# Substitutions in a minibinder against an Arthrobacter DUF222 protein

The target was a DUF222 domain-containing protein from an unclassified Arthrobacter, possibly a single domain of it.

Target sequence: MTIDNDDANLPAQLDSHGVDDSAEVSRSWDHIGAIIVDAALQRRQNYHATVRPRVVALIEAWPDAATTSGFRRHLDTGTLSDVIDWPSPGRLAQVEDMTRVFESQGIETVAELRGALGDHASRAVLREALGAVRHVSPKTLDYIDTLSGVSTGGAVEE

Starting binder: SDALWASPEMKAAMKEVRKFAKSLGFTDEQFIEAYNFMHGDSDEDDTVEDVVDDGVMYFKSAQ

All structures were predicted and every outcome came from comparing those models, so nothing here was measured.

## Variant 1: p.Gln30Glu, p.Glu33Ala, p.Asp43Leu, p.Ser61Asn

These binder substitutions were predicted to stabilize the complex greatly. In the loop between helices 3 and 4, Asp43 had formed a salt bridge with target Arg43 and a hydrogen bond with target His135. Leu43 instead lay against both, a contact suited to arginine's hydrocarbon stem and histidine's ring. Asn61 in helix 4 kept serine's contacts with target Thr50 and Arg54. In helix 3, position 30 still had no lasting contact, and Ala33 grazed target Leu10.

The binder shifted and its hydrogen bonds rearranged, so no single substitution could take the credit. This variant became the reference.

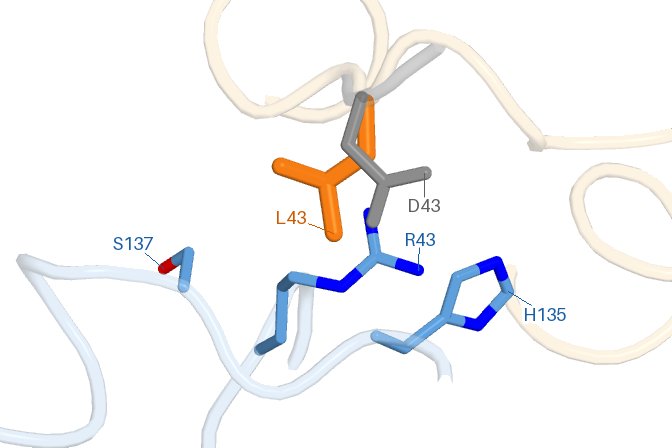
The p.Asp43Leu site near target Arg43, His135 and Ser137, with the old binder laid onto the new pose, the old side chain gray, the new one orange and target residues blue. Throughout, dashed lines are the polar contacts of just the one model drawn; a bond that most other predictions lack is treated as absent in the text.

## Variant 2: p.Met38His, p.Asp50Glu

Computed binding went down. His38 in helix 3 still leaned on target Arg44, but hydrogen-bonded to that residue's backbone, whereas methionine had bonded through its own. Glu50 in helix 4 retained the salt bridge with target Arg134 and lost the packing against target His135. The longer acid may have fitted less snugly, though either substitution could have been responsible. The reference stood.

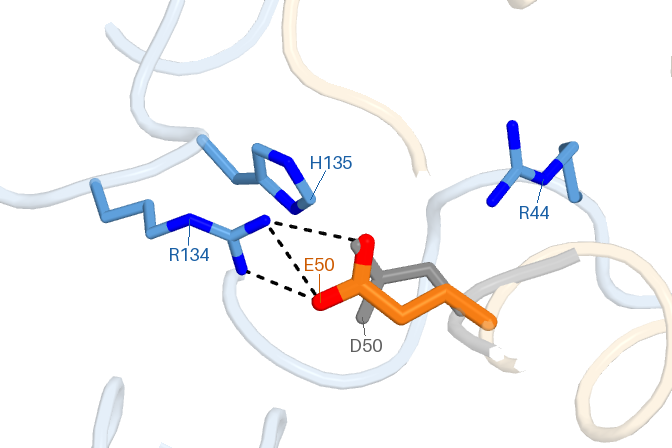
The p.Asp50Glu substitution with target Arg44, Arg134 and His135.

## Variant 3: p.Ala33Tyr, p.Asp54Asn

The pair gave a large predicted loss and was dropped. No reliable binding arrangement emerged, leaving only the old contacts to interpret. Asp54 in helix 4 had formed salt bridges with target Arg44 and Arg91, plus a backbone hydrogen bond to target Gln45. Asparagine has a similar shape but no charge, which probably mattered between arginines. The bulk of Tyr33 near target Leu10 may also have contributed.

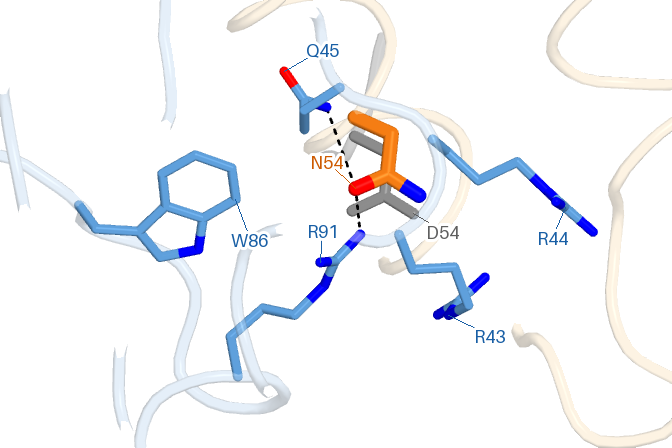
The p.Asp54Asn substitution with target Arg43, Arg44, Gln45, Trp86 and Arg91.

## Variant 4: p.Glu30Lys, p.Ala33Ile, p.Leu43Glu, p.Tyr58Leu

This set was predicted to diminish binding sharply. Leu58 in helix 4 touched target Leu14, giving up tyrosine's packing and backbone hydrogen bond with target Gln45. Glu43 restored the polar contacts with target Arg43 and His135 seen in the starting design. Lys30 found a salt bridge with target Asp7, and Ile33 brushed target Leu14.

As the binder moved, its Met38 and Asp41 lost their backbone bonds to target Arg44 and Arg43, respectively. The new contacts apparently did not compensate, and the reference was kept.

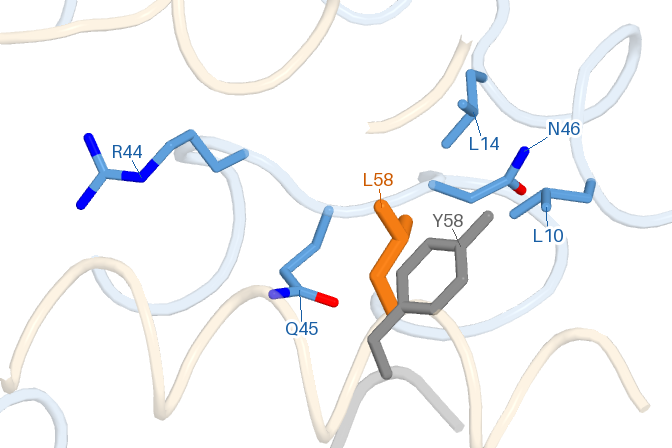
The p.Tyr58Leu substitution with target Leu10, Leu14, Arg44, Gln45 and Asn46.

## Variant 5: p.Tyr35Phe, p.Asn36Gln, p.Phe37Met, p.Leu43Ala

The complex was predicted to be destabilized. Phe37 in helix 3 had rested against target Pro11, Leu14, Arg44 and Gln45, but the narrower methionine reached only Arg44. Ala43 kept target His135 and fell short of target Arg43. Phe35 lost tyrosine's contact with target Ile3, while position 36 stayed unengaged. Reduced packing in a shifted pose was a plausible cause, and none of these was retained.

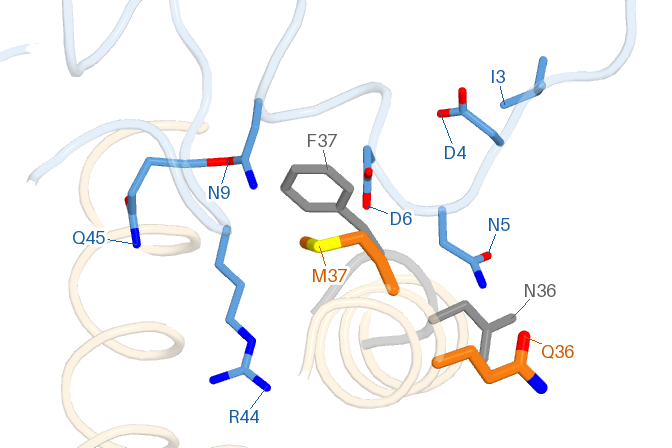
The p.Phe37Met and p.Asn36Gln substitutions with target residues including Ile3, Asp4, Arg44 and Gln45.

## Variant 6: p.Asn36Gln, p.Leu43Ser, p.Asp50Leu, p.Asp54His

Computed binding fell steeply, and the binder could not be placed with confidence. Leu50 and His54 removed the helix 4 acids that had paired with target Arg134, Arg44 and Arg91, the likeliest source of the loss. Ser43 also took away leucine's nonpolar surface, whereas Gln36 replaced a residue with no persistent contact. The reference was unchanged.

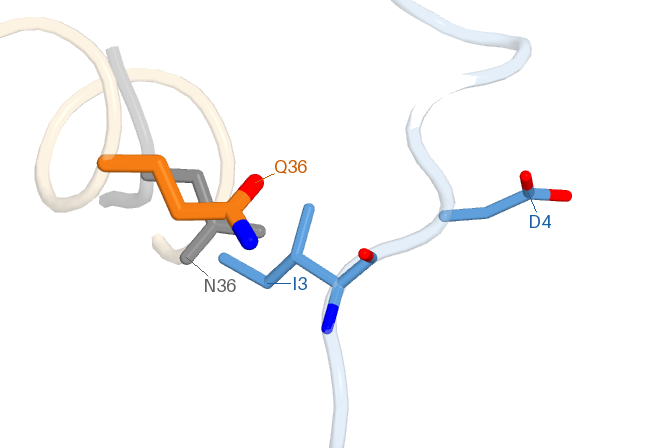
The p.Asn36Gln site near target Ile3 and Asp4, with the variant laid onto the earlier pose.

## Variant 7: p.Ile32Asp, p.Tyr58Arg

The result was a predicted loss, so neither was kept. Asp32 in helix 3 gave up isoleucine's contact with target Ile3. Arg58 touched target Leu10 and hydrogen-bonded to the backbone of target Arg44, but left target Gln45, as did binder Phe37 in the shifted pose. Loosening around Gln45, or added positive charge near an arginine-rich surface, may have been the cost.

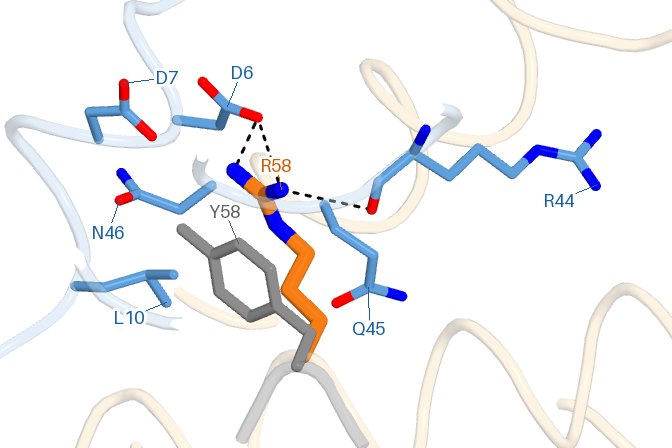
The p.Tyr58Arg substitution with target Asp6, Asp7, Leu10, Arg44, Gln45 and Asn46.

## Variant 8: p.Phe31Trp, p.Ala62Val

These substitutions were predicted to boost binding. Near the end of helix 4, Ala62 had only skimmed target Ala49, while the larger, branched valine settled against target Asn46. Neither Phe31 nor Trp31 in helix 3 held a contact with the target, so any effect there was probably indirect. Binder Tyr58 stopped packing against target Gln45 but kept its backbone bond. Valine offered the more visible explanation, though it was not tested alone. This variant became the reference.

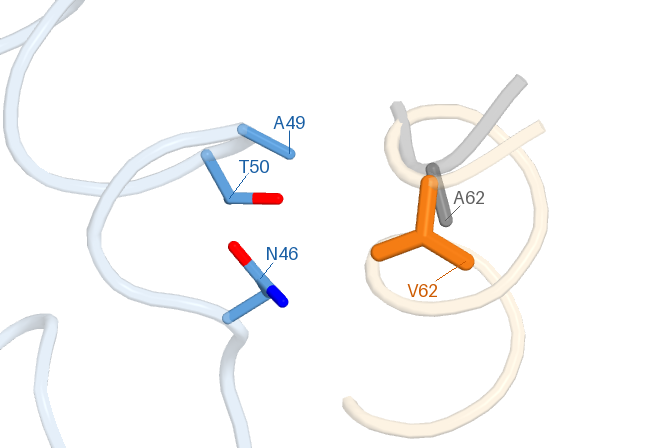
The p.Ala62Val substitution with target Asn46, Ala49 and Thr50.

## Variant 9: p.Ser42Val, p.Asp45Asn, p.Asp50Ser, p.Asp54Met

A large predicted loss followed, with no dependable model of the complex. The binder's Asp45 and Asp50 had both paired with target Arg134, and Asp54 with target Arg44 and Arg91. All became neutral, probably undoing the charge match. In the loop, Val42 also lacked the hydroxyl of Ser42, which had hydrogen-bonded to target Arg44. The set was discarded.

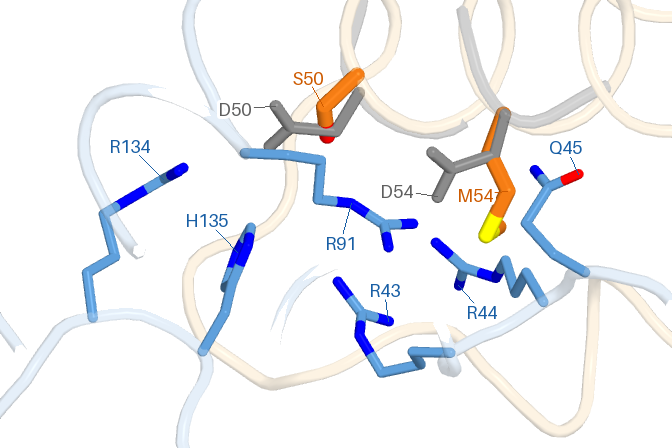
The p.Asp54Met and p.Asp50Ser sites near target Arg44, Arg91, Arg134 and His135, with the variant laid onto the earlier pose.

## Variant 10: p.Phe37Leu, p.Asp50Tyr, p.Met57Leu, p.Tyr58Gly

Together these were predicted to destabilize the complex severely, leaving its arrangement uncertain. Leu37 and Gly58 removed the aromatic side chains beside target Gln45, and glycine may have weakened helix 4. Tyr50 could not form a salt bridge with target Arg134, while Leu57 put a branched chain where flexible methionine had met target Trp86. The causes could not be separated, and the reference stayed.

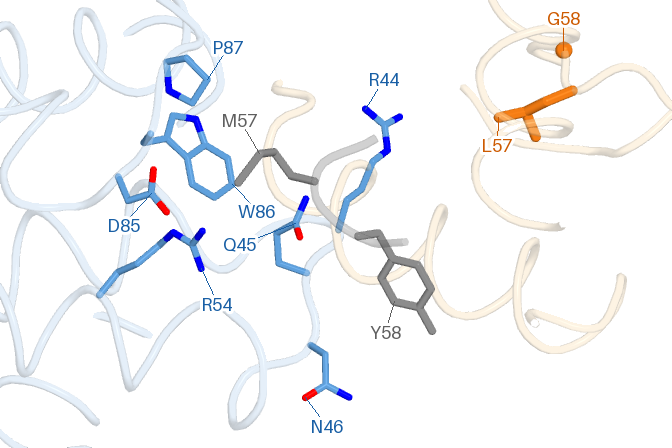
The p.Met57Leu and p.Tyr58Gly sites near target Gln45, Arg54 and Trp86, with the variant laid onto the earlier pose.

## Variant 11: p.Ile32Glu, p.Ser42Gly, p.Leu43Gly, p.Asn61Ser

Predicted binding declined. Gly42 lost serine's hydrogen bond to target Arg44, Gly43 lost leucine's packing on target Arg43 and His135, and binder Asp46 no longer paired with target Arg43. Adjacent glycines may have left the loop too flexible. Ser61 hydrogen-bonded to target Thr50 in place of Arg54, and position 32 lacked a stable contact before and after. Nothing was carried forward.

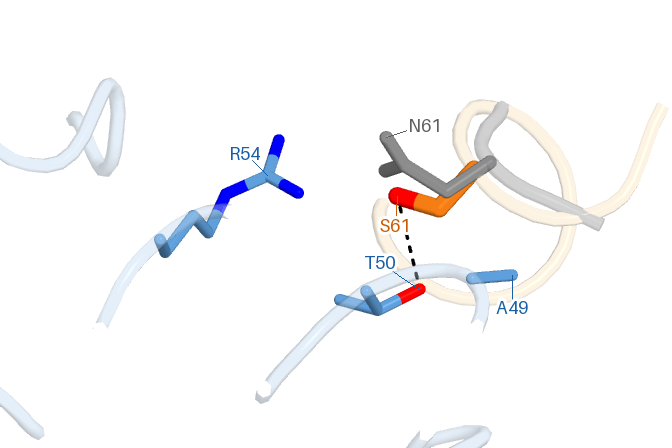
The p.Asn61Ser substitution with target Ala49, Thr50 and Arg54.

## Variant 12: p.Leu43Val, p.Asp45Pro

This loop pair was predicted to diminish binding greatly. Val43 still lay against target Arg43 and His135. Pro45, however, touched target Arg44 and lost aspartate's backbone bond and salt bridge to target Arg134, along with its hydrogen bond to target His135. Proline restricts the backbone and has no amide hydrogen, so it may have reshaped the loop. Consistent with that, the binder shifted and its Met38, Asp41 and Ser42 lost hydrogen bonds. The reference held.

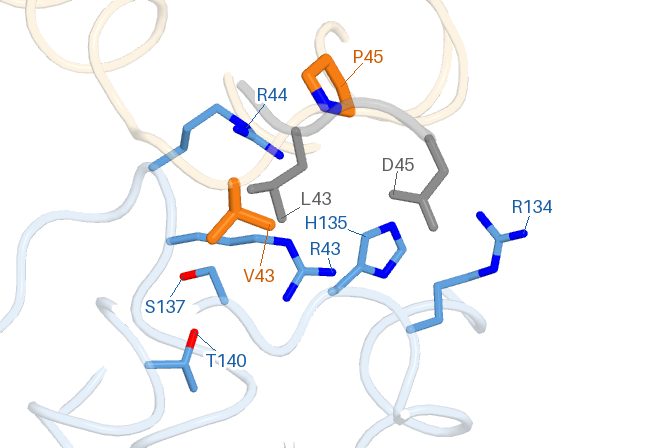
The p.Leu43Val and p.Asp45Pro substitutions with target residues including Arg43, Arg44, Arg134 and His135.

## Variant 13: p.Met38Asp, p.Tyr58Asn

Computed binding dropped far below the reference, which was retained, and no trustworthy pose was found. Met38 had packed against target Arg44, and Tyr58 had bonded to target Gln45 through its backbone. Both replacements were small, polar and less favorable to helices, so packing or helix shape may have suffered despite the added acid near Arg44.

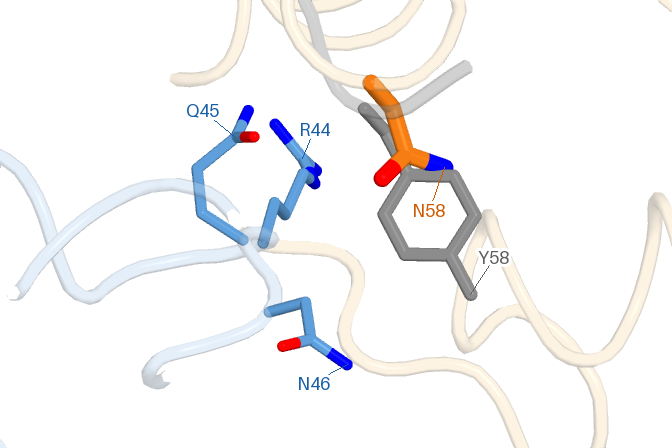
The p.Tyr58Asn site near target Arg44, Gln45 and Asn46, with the variant laid onto the earlier pose.

## Variant 14: p.Leu43Gln, p.Asp46Tyr, p.Asp54Gln, p.Val62Asn

The predicted loss was large, and the binder's placement was unresolved. Loop residue Asp46 had bridged target Arg43 and Arg44 and hydrogen-bonded to target His135. Replacing it along with Asp54 removed the salt bridge partners of target Arg44, a likely cause. Gln43 and Asn62 also made nonpolar packing positions polar. The variant was set aside.

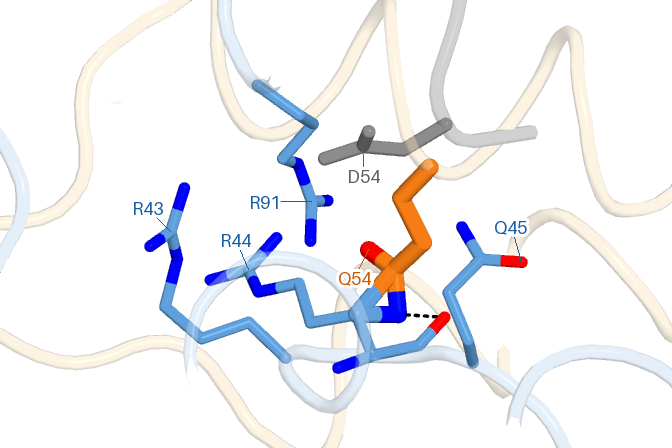
The p.Asp54Gln substitution with target Arg43, Arg44, Gln45 and Arg91.

## Variant 15: p.Leu43His, p.Val51Phe, p.Asp54Phe, p.Val62Arg

Strong destabilization was predicted, without a credible bound structure. Phe54 removed the acid serving target Arg44 and Arg91, and Phe51 added bulk to helix 4 where valine had just reached Arg44. Crowding may have compounded the lost charge. His43 and Arg62 also replaced nonpolar contacts, and none of the changes was adopted.

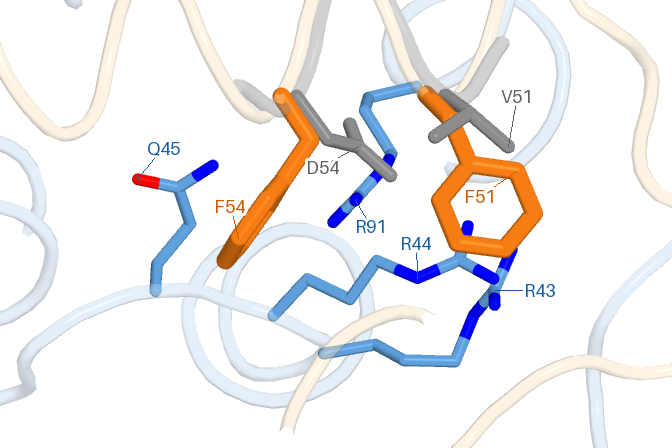
The p.Asp54Phe and p.Val51Phe sites near target Arg43, Arg44, Gln45 and Arg91, with the variant laid onto the earlier pose.

## Variant 16: p.Met38Leu, p.Asp45Glu

Computed binding was essentially unchanged. Leu38 reproduced methionine's packing and backbone bond with target Arg44. Glu45 lost the salt bridge with target Arg134 but kept the backbone bond, and it packed against target His135 while bonding to that residue's backbone. The pose moved and binder Tyr58 released target Gln45, suggesting that these particular contacts could be traded. With no predicted gain, the reference remained.

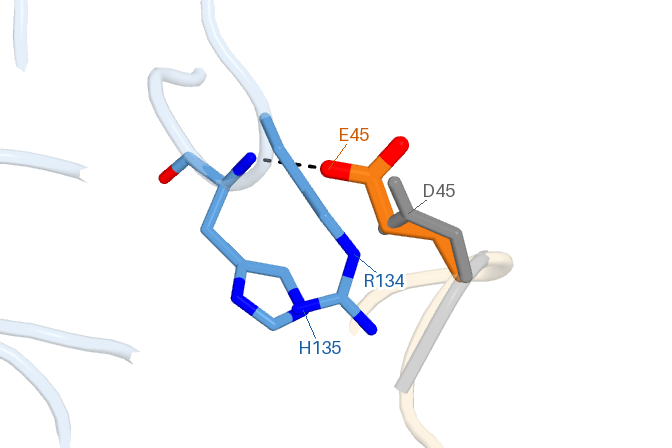
The p.Asp45Glu substitution with target Arg134 and His135.

## Variant 17: p.Phe37Tyr, p.Asp46Asn, p.Met57Ile, p.Val62Glu

The combination was predicted to diminish binding drastically and yielded no convincing pose. Asn46 neutralized the loop acid that had paired with target Arg43 and Arg44, perhaps the main cost. Tyr37 added a hydroxyl near target Gln45, Ile57 added branching beside target Trp86, and Glu62 brought charge to the contact with target Asn46. All were dropped.

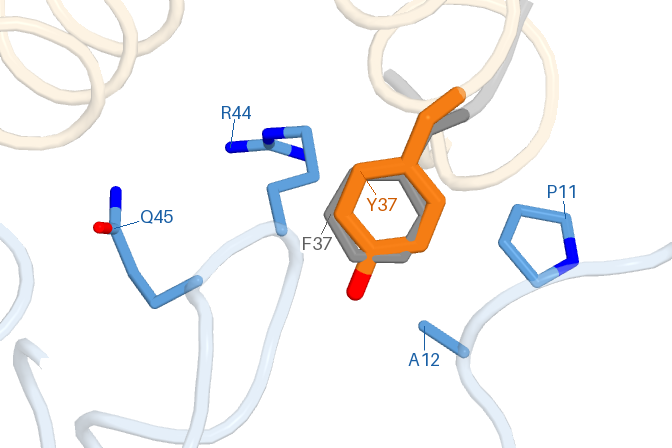
The p.Phe37Tyr substitution with target Pro11, Ala12, Arg44 and Gln45.

## Variant 18: p.Phe37His, p.Asp41Thr, p.Leu43Lys, p.Asp45Glu

Computed binding went down heavily, and the model gave no firm placement. Thr41 in helix 3 removed the acid paired with target Lys139, while Lys43 introduced positive charge beside target Arg43. Both plausibly worsened the charge match, and His37 made the ring facing target Arg44 and Gln45 more polar. Glu45, tolerated in variant 16, was a less likely cause. The reference was kept.

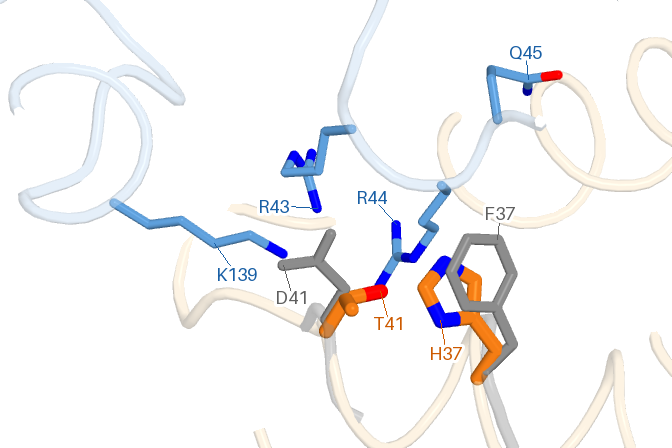
The p.Phe37His and p.Asp41Thr sites near target Arg43, Arg44, Gln45 and Lys139, with the variant laid onto the earlier pose.

## The final design and the target's preferences

Variant 8 was the best overall, carrying p.Gln30Glu, p.Phe31Trp, p.Glu33Ala, p.Asp43Leu, p.Ser61Asn and p.Ala62Val. Its interface was modelled with confidence, and its predicted binding was far above that of the starting design.

Final binder: SDALWASPEMKAAMKEVRKFAKSLGFTDEEWIAAYNFMHGDSLEDDTVEDVVDDGVMYFKNVQ

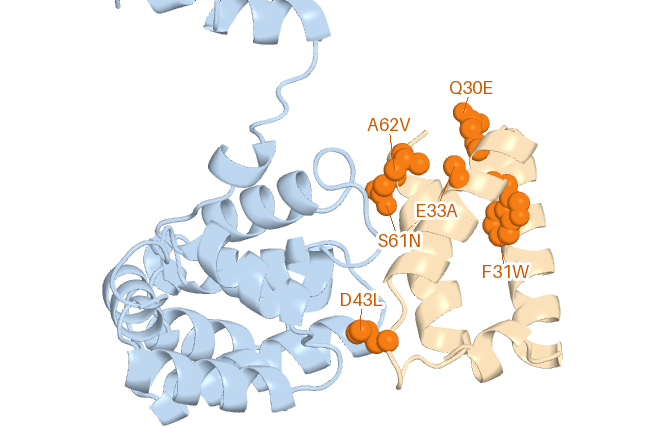
The whole final complex, with the target pale blue, the binder pale orange and side chains that differ from the start as orange spheres.

The predictions favored an acidic binder face against the target's basic loops. Binder Asp54 paired with target Arg44 and Arg91, Asp46 with Arg43 and Arg44, Asp45 and Asp50 with Arg134, and Asp41 with Lys139. Every variant that replaced Asp41, Asp46 or Asp54, or neutralized Asp50, lost a reliable pose, although each carried other substitutions.

Around those charges, the models favored nonpolar packing: binder Phe37 and methionine or leucine at 38 against target Arg44, Leu43 against target Arg43 and His135, Met57 against target Trp86, and Val62 against target Asn46. Binder Ser42, Asp53, Tyr58 and Asn61 supplied hydrogen bonds to target Arg44, Ser88, Gln45 and Arg54, respectively. The changes to avoid, as far as these combined substitutions could show, were neutralizing the anchoring acids, adding positive charge near the target's arginines, replacing binder Phe37 or Tyr58, and putting glycine or proline into the binder's contact loop.